Client: How does an antibody grip a mostly helical surface crowded with glutamates, whose charges are costly to take out of water, and dotted with greasy side chains? My target is a cytosolic protein from Bacilli, and my binder is an Fv.

Target: MKTFYDVQQLLKRFGMIVYTGNRLGDLELMEEELQEIYEMKMLEQDNYLVAKMILRNEISRERDKHESNN

Starting Fv: VH: QVQLQESGPGLVKPSETLSLTCTVSGGSISGAKSTWIRQPPGKGLEWIGYIVDGGSPNYNPSLKSRVTISVDTSKSQFSLKLSSVTAADTAVYYCATRQYDPGRGYVRTAVWGHGTTVTVSS VL: DIQMTQSPSSVSASVGDRVTITCRASQGIYSYLAWYQQKPGKAPKLLIYAARYLQSGVPSRFSGSGSGTDFTLTISSLQPEDFATYYCQQKYDGTVTFGQGTKVEIK

Modelled complex:
Amino acid sequence: MKTFYDVQQLLKRFGMIVYTGNRLGDLELMEEELQEIYEMKMLEQDNYLVAKMILRNEISRERDKHESNN
Amino acid sequence: QVQLQESGPGLVKPSETLSLTCTVSGGSISGAKSTWIRQPPGKGLEWIGYIVDGGSPNYNPSLKSRVTISVDTSKSQFSLKLSSVTAADTAVYYCATRQYDPGRGYVRTAVWGHGTTVTVSS
Amino acid sequence: DIQMTQSPSSVSASVGDRVTITCRASQGIYSYLAWYQQKPGKAPKLLIYAARYLQSGVPSRFSGSGSGTDFTLTISSLQPEDFATYYCQQKYDGTVTFGQGTKVEIK
């Protein structure tokens, strides 16, 4: 688990493939889905923590873009 | 179709233990996320806790000292025990489960039981 | 514990009206928020998950918005079957908390 693509592929294996074109909203949806598969014991803690960090970095980057445009 | 049915005594005396069972048919309880929720009369919903088979349960902190949730996969059931009940524990109790299908991935939508009323009264 | 506060407690509206219900979390919960509809004598039904995504089979007149602490459920054109109580739910931080509910009554 190293890249955002790896997180996307992980969620895809669990049937989590809905994107709406709202990038920030879709990233936040991915974070909720990641937490759910962790709570269902389908993902080990170390992999969960790394995937969560990758998502948080992407979300932070997207929020910085929105703040810059203001 | 996955279906859930709550069962247990509708009347429980104060200080005793409330005990409910949720029976799951049309699906597997193994690897499922199994949840209990309650709703006191005329009030909102309160989450009680969940369990995934093979894992530790996760409880609402306000109820944790009195709650036990367990799974019996051989009977396709999961259960709720709430000890030392008072009138404040009178509610409709719902069970709910989210399934994992190894061939399809997880199922997002939980299936809910019909709810069963438990009254705590002398 | 994360407190969820809904507003208003009840609303009375006519068919065709736009109805807006708000939910405020006592701390940031990102988008870990769902909206449920409950009709008398029935179990709650999921409408919106992850603050903004419509559950399959739910009419498109329902929509959700918000993140962080402030969230909104909107019914764009109220229908007679929308008479119900609506609950927000958070599941951030490993616990689950519901709002106190908003009752929507048809005039």
């Amino acid at each position: 688990m190293k890249t955002f693509y790896d997180v996307q592929q992980l969620l895809k294996r669990f049937g989590m493939i809905v994107y709406t074109g709202n990038r920030l909203g879709d990233l936040e949806l991915m974070e909720e889905e990641l937490q759910e598969i962790y709570e269902m014991k389908m993902l080990e803690q170390d992999n969960y923590l790394v995937a969560k960090m990758i998502l948080r970095n992407e979300i932070s980057r997207e929020r910085d873009k929105h703040e810059s445009n203001n | 179709q996955v279906q859930l049915q709550e069962s247990g005594p509708g009347l429980v005396k104060p200080s005793e233990t409330l005990s409910l069972t949720c029976t799951v048919s049309g699906g597997s309880i193994s690897g499922a996320k199994s949840t209990w929720i309650r709703q006191p009369p005329g009030k909102g919903l309160e989450w009680i806790g969940y369990i995934v088979d093979g894992g530790s349960p996760n409880y609402n902190p306000s109820l944790k000292s009195r709650v036990t949730i367990s799974v019996d996969t051989s009977k396709s059931q999961f259960s709720l025990k709430l000890s030392s009940v008072t009138a404040a524990d009178t509610a409709v109790y719902y069970c709910a489960t989210r399934q994992y299908d190894p061939g399809r991935g997880y199922v997002r939508t939980a299936v809910w039981g019909h709810g069963t009323t438990v009254t705590v009264s002398s | 514990d994360i407190q969820m506060t809904q507003s208003p407690s009840s609303v009375s509206a006519s068919v065709g009206d736009r109805v807006t219900i708000t939910c405020r979390a006592s701390q940031g919960i990102y988008s870990y928020l769902a909206w449920y509809q409950q009709k008398p004598g029935k179990a709650p039904k999921l409408l919106i998950y992850a603050a903004r995504y419509l559950q399959s089979g739910v009419p498109s007149r329902f929509s959700g918005s918000g993140s962080g602490t402030d969230f909104t459920l909107t019914i764009s054109s109220l229908q007679p079957e929308d008479f119900a109580t609506y609950y927000c739910q958070q599941k951030y931080d490993g616990t689950v908390t519901f709002g106190q509910g908003t009752k929507v009554e048809i005039k």

Consultant: Every structure and binding outcome here is computed, with nothing measured. Numbering runs sequentially along each chain, following no antibody scheme, and heavy or light always marks a binder residue.

Client: Take heavy Y50H + heavy G105S + light R52Y. Heavy Tyr50 rests on target Glu39, heavy Gly105 grazes target Phe14, and light Arg52 grazes target Asn22 and Gly25. Does this variant bind less or more avidly than the start?

Consultant: Less avidly, by prediction. It has no reliable pose, so contacts cannot show which swap hurts.

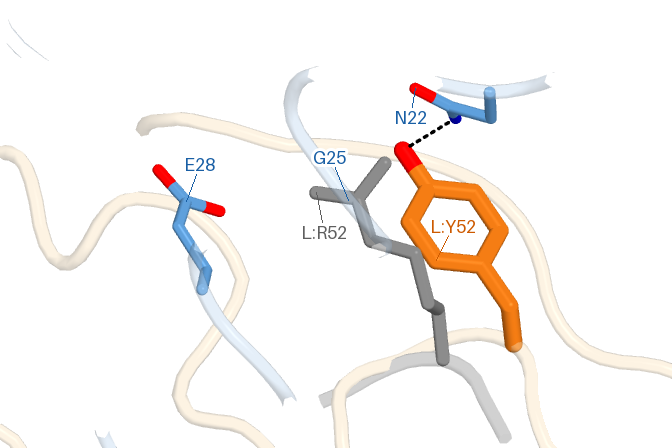
Light R52Y beside target Asn22, Gly25 and Glu28, with the old side chain gray, the new one orange and target residues blue. The close-ups each come from a single predicted structure, whose polar contacts are dashed; the text counts only contacts that most of the models share.

Client: In light R52K + K91E + D93K, Arg52 skims the target, Lys91 forms salt bridges to target Glu32 and Glu36, and light Asp93 has no lasting contact. Stronger or weaker than the incumbent, our best design so far?

Consultant: Predicted far weaker, with no dependable pose. An acid facing two glutamates plausibly repels them, though that swap is not isolated.

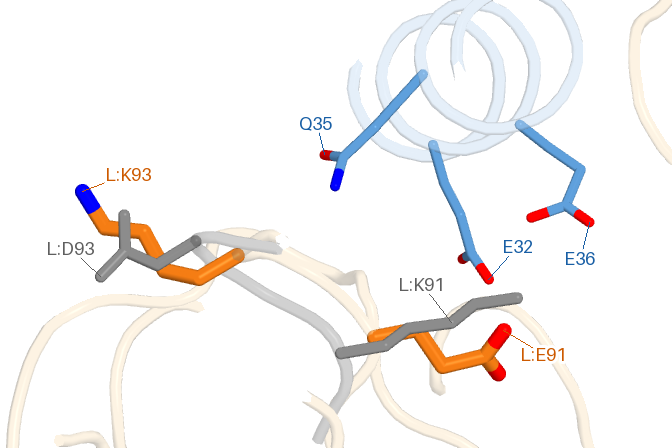
Light K91E + D93K, overlaid on the earlier pose, with target Glu32, Gln35 and Glu36.

Client: Is heavy V52W + light A50R + light G94H worth pursuing? The valine lies against target Met40 and Lys41, the alanine against target Leu29, and the glycine brushes target Gln35.

Consultant: No, it is expected to bind worse, and its placement is uncertain. All three side chains grow, so crowding is possible.

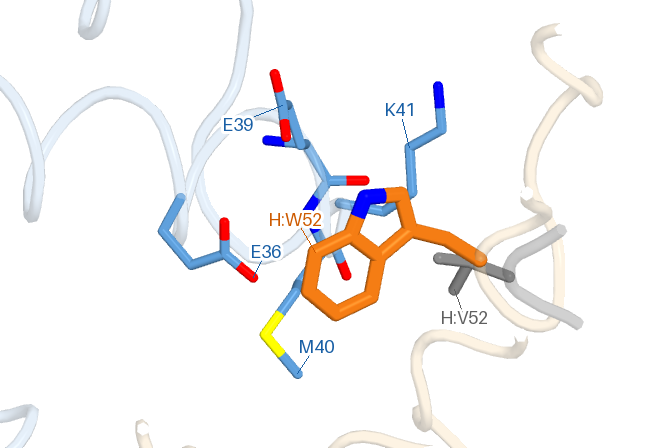
Heavy V52W, overlaid on the earlier pose, near target Met40 and Lys41.

Client: Heavy Lys33 pairs with target Glu36 and Glu39 and touches Met40. Does heavy K33L enhance binding?

Consultant: No, it sharply reduces predicted binding, and no trustworthy pose emerges. Leucine offers hydrocarbon but no charge, suggesting that the salt bridges matter.

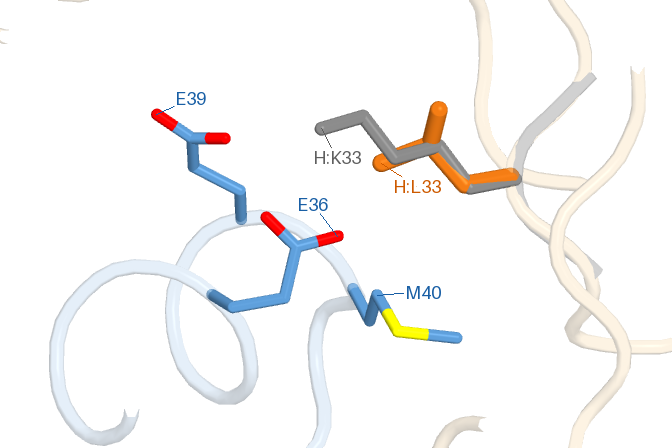
Heavy K33L, overlaid on the earlier pose, with target Glu36, Glu39 and Met40.

Client: Heavy K33Y + Y106H + R108N replaces that lysine, a tyrosine against target Phe14, and an arginine paired with target Glu33. Does it bind less or more avidly?

Consultant: Far less avidly in the model, without a settled pose. Losing heavy Lys33 could suffice, so the other swaps cannot be judged.

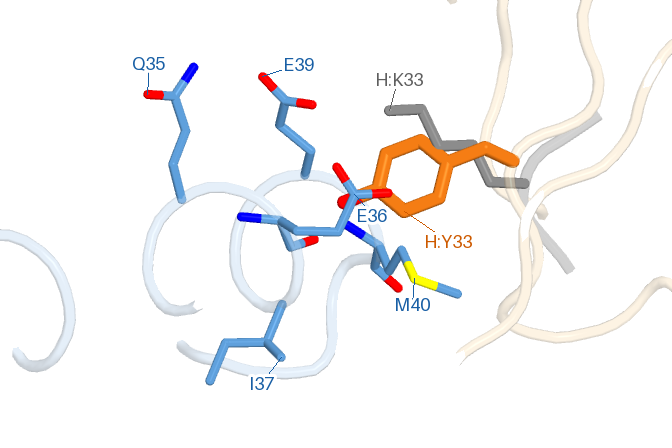
Heavy K33Y, overlaid on the earlier pose, near target Glu36, Glu39 and Met40.

Client: Light Tyr30 leans on target Arg63, and light Ala50 on target Leu29. Is light Y30P + A50V stronger or weaker?

Consultant: Neither, it is predicted about on par, and the start remains the incumbent. Proline holds no steady contact, while valine meets target Glu28, Leu29 and Glu32. Heavy Arg108 gains a salt bridge and light Tyr53 loses a hydrogen bond, so gains and losses may cancel.

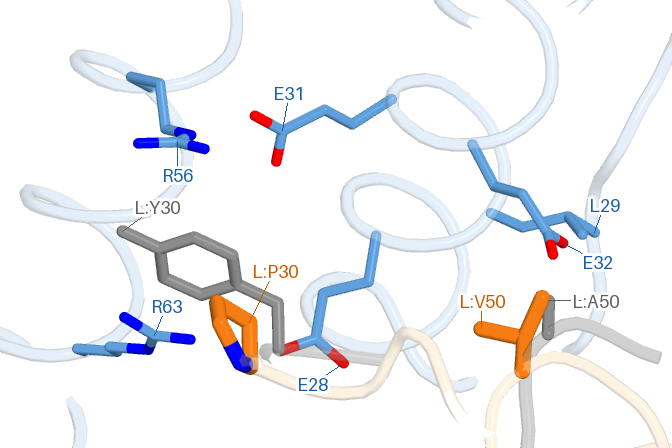
Light Y30P + A50V with target Glu28, Leu29, Glu32 and Arg63.

Client: Heavy G55K + light Y30R + light A50N changes those same two residues and a glycine that brushes target Lys41. Is it worth pursuing?

Consultant: Yes, it is predicted to bind better and becomes the incumbent. Heavy Lys55 lies against target Lys41. Light Arg30 pairs with target Glu31, despite like charges nearby at target Arg56 and Arg63. Light Asn50 hydrogen-bonds to target Glu32 and the backbone of Glu28 and Leu29. These polar links probably help, but the swaps share the credit.

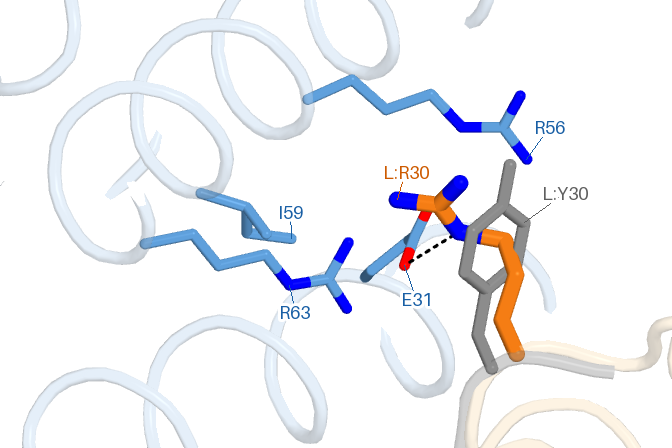
Light Y30R with target Glu31, Arg56, Ile59 and Arg63.

Client: Light Tyr32 now lies across target Glu31, Glu32 and Gln35. Does light Y32F enhance binding?

Consultant: Yes, modelled binding improves, and the swap is kept. Phenylalanine holds the same contacts, while light Tyr92 gains a hydrogen bond to target Arg56. Perhaps the hydroxyl costs more to strip of water than it repays.

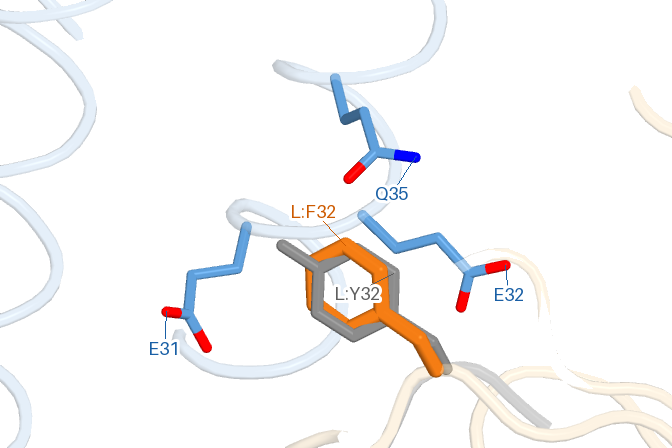
Light Y32F with target Glu31, Glu32 and Gln35.

Client: Light F32L removes the ring from those three residues. Does it bind less or more avidly?

Consultant: Far less avidly, the prediction says. Leucine reaches only target Glu32, the pose shifts, and some heavy-chain packing is lost. With tyrosine and phenylalanine both ahead, a broad, flat ring seems important.

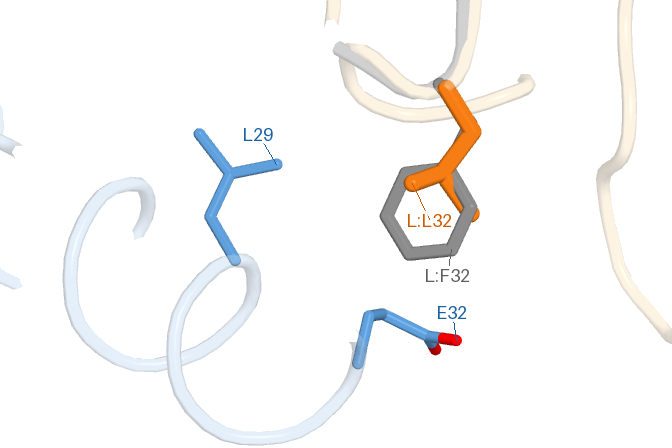
Light F32L with target Leu29 and Glu32, the old binder overlaid on the new pose.

Client: Consider heavy Y50F + heavy Y100T + light N50K. The tyrosines touch target Glu39 and the Phe14/Met42 patch respectively, and the asparagine bonds to target Glu28, Leu29 and Glu32. Stronger or weaker?

Consultant: Predicted far weaker, in a shifted pose. Phenylalanine retains target Glu39, but threonine only skims Phe14 and Met40. Lysine gains a salt bridge to target Glu31 while dropping the hydrogen bonds to Leu29 and Glu32. Lost packing or lost bonds could be responsible.

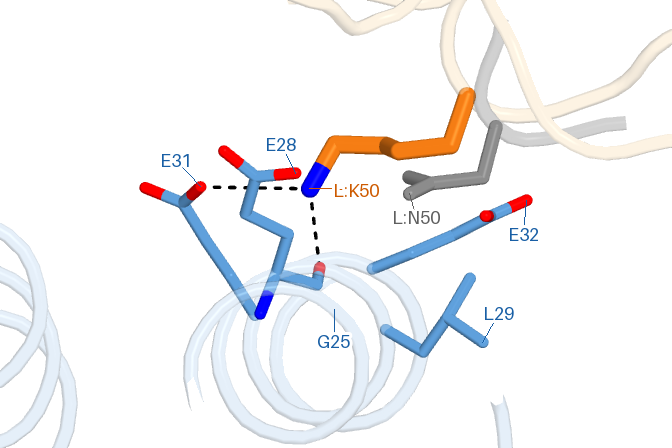
Light N50K with target Glu28, Leu29, Glu31 and Glu32.

Client: Is heavy K55G + light N50A + light R52K worth pursuing? It replaces the lysine against target Lys41, that same asparagine, and an arginine now paired with target Glu28.

Consultant: No, computed binding is far worse. All three replacements scarcely reach the target, and light Arg30 and Tyr92 lose contacts with target Arg56. Several losses probably add up.

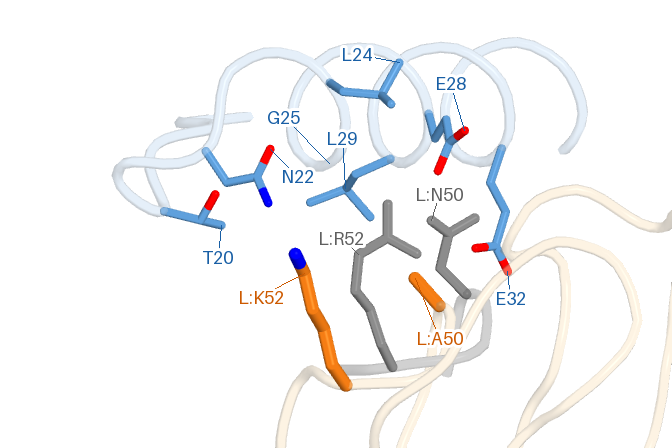
Light N50A + R52K near target Asn22, Gly25, Glu28, Leu29 and Glu32.

Client: Heavy Tyr100 covers target Phe14 and Met42, and light Ser31 hydrogen-bonds to target Glu28. Does heavy Y100M + light S31I enhance binding?

Consultant: No, predicted binding falls steeply. Methionine meets target Met16 and Met40 instead, and isoleucine touches Glu28 without the hydrogen bond. The ring, the serine hydroxyl or both may be missed.

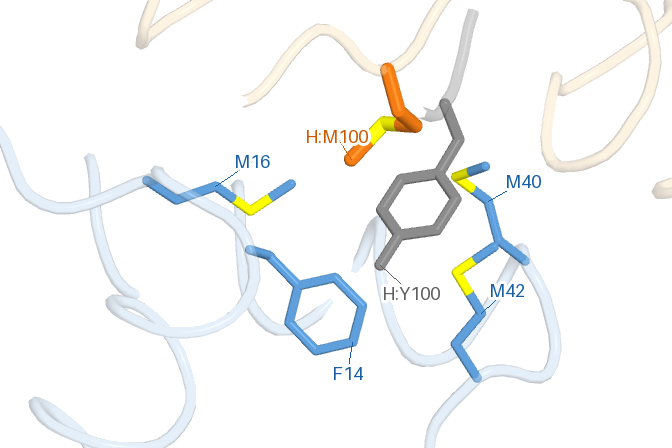
Heavy Y100M with target Phe14, Met16, Met40 and Met42.

Client: Heavy Pro102 has no lasting target contact. Does heavy P102L bind less or more avidly?

Consultant: About equally avidly in the model, so the incumbent stays. Leucine reaches target Phe14, but the extra contact apparently buys little.

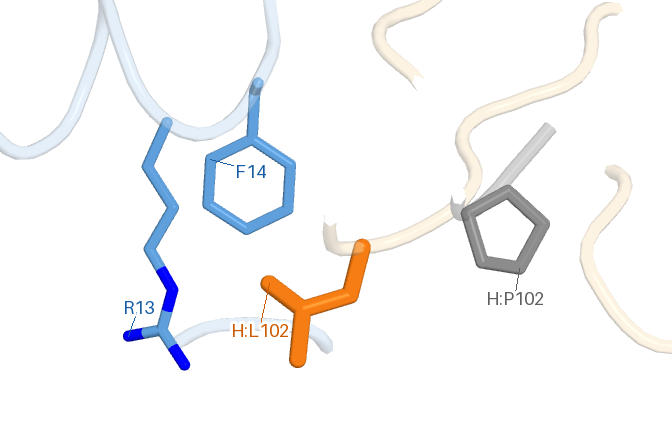
Heavy P102L with target Arg13 and Phe14.

Client: Take heavy Y50V + heavy Y106A + light S31H. Heavy Tyr50 touches target Glu39. Heavy Tyr106 now touches target Met16 and Glu36 and shares a backbone hydrogen bond with Phe14, while the serine bonds to target Glu28. Stronger or weaker?

Consultant: Far weaker, as modelled. Valine loses contact, alanine meets target Glu33, and heavy Arg108 loses its salt bridge there. Histidine bonds to target Glu31 and the Glu28 backbone, which may not make up for the lost packing.

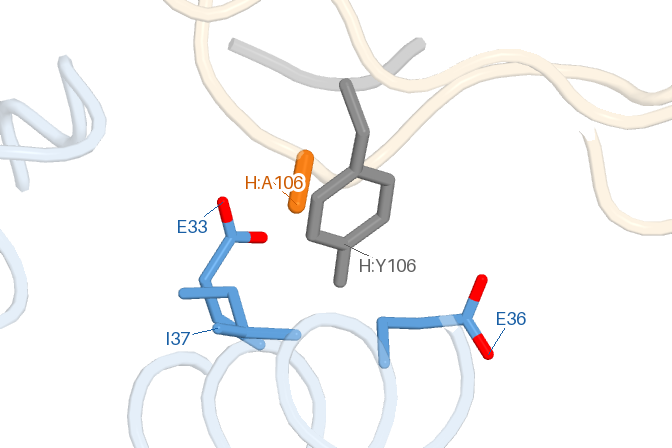
Heavy Y106A with target Glu33, Glu36 and Ile37, the old binder overlaid on the new pose.

Client: Is light N50A alone worth pursuing? It removes the amide bonded to target Glu32 and the Glu28 and Leu29 backbone.

Consultant: No, it is predicted to bind worse. Alanine touches target Leu29 and bonds to Glu32 through its own backbone, but the bonds to the target's backbone vanish. That supports a role for the amide, and suggests that heavy K55G, light R52K or both deepen the loss when they accompany this swap.

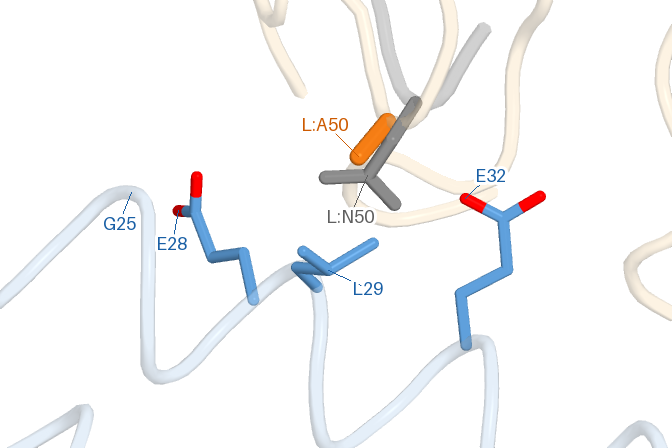
Light N50A with target Gly25, Glu28, Leu29 and Glu32.

Client: In heavy I29V + light T95P, neither old residue steadily touches the target. Does the variant enhance binding?

Consultant: Yes, predicted binding improves, and both swaps are kept. Neither new residue makes steady contact, so the interface does not explain it. An effect on loop shape is only a guess.

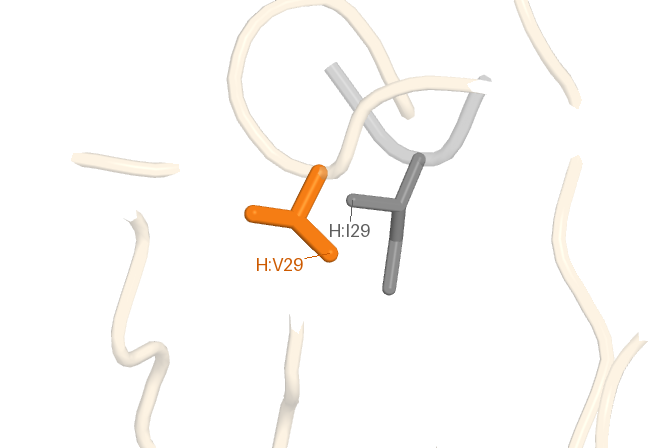
Heavy I29V, with no target residue near enough to draw.

Client: Heavy Y50L + heavy N58D + light Y49L replaces a tyrosine against target Glu39, an asparagine grazing target Lys41, and a framework tyrosine against target Leu29. Does it bind less or more avidly?

Consultant: Less avidly, by prediction. Light Leu49 still meets target Leu29, but neither heavy replacement holds a contact. Losing the ring against target Glu39 may contribute.

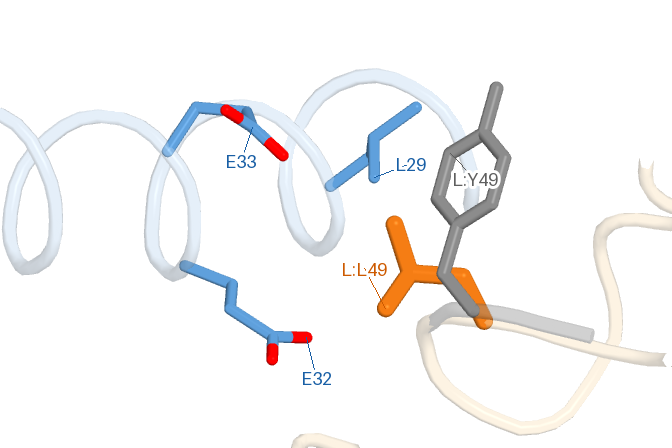
Light Y49L with target Leu29, Glu32 and Glu33.

Client: Which design comes out best?

Consultant: The incumbent carrying heavy I29V + G55K and light Y30R + Y32F + A50N + T95P. It is predicted to bind far better than the start, with a confidently modelled interface.

Final Fv: VH: QVQLQESGPGLVKPSETLSLTCTVSGGSVSGAKSTWIRQPPGKGLEWIGYIVDGKSPNYNPSLKSRVTISVDTSKSQFSLKLSSVTAADTAVYYCATRQYDPGRGYVRTAVWGHGTTVTVSS VL: DIQMTQSPSSVSASVGDRVTITCRASQGIRSFLAWYQQKPGKAPKLLIYNARYLQSGVPSRFSGSGSGTDFTLTISSLQPEDFATYYCQQKYDGPVTFGQGTKVEIK

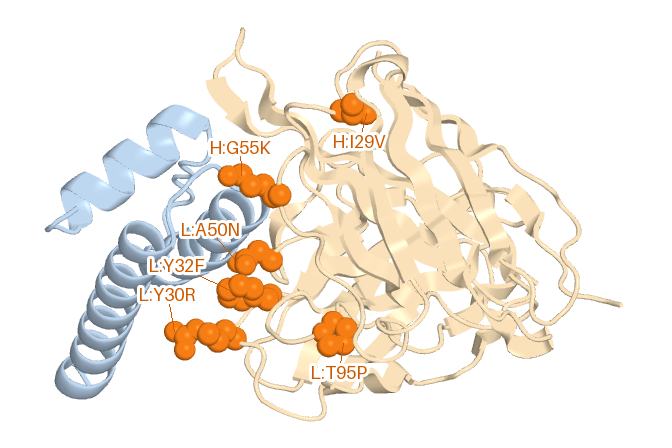
The whole final complex, with the target pale blue, the binder pale orange and side chains that differ from the start as orange spheres.

Client: What does this target want from a binder?

Consultant: The predictions favor well-placed positive charges facing its acids. The clearest case is heavy Lys33 at target Glu36 and Glu39. Heavy Arg98 and light Arg30, Arg52 and Lys91 also form salt bridges, though none is tested alone.

They also favor a ring at light 32, preferably phenylalanine, and asparagine at light 50 to reach the target's backbone. With less direct evidence, they support aromatic residues at heavy 50 and 100, the latter over target Phe14 and Met42, and hydrogen bonds from light Ser31 and Tyr53.

They argue against leucine at heavy 33 or light 32, alanine at light 50, and probably an acid at light 91. An added charge or greasy contact does not by itself ensure better predicted binding.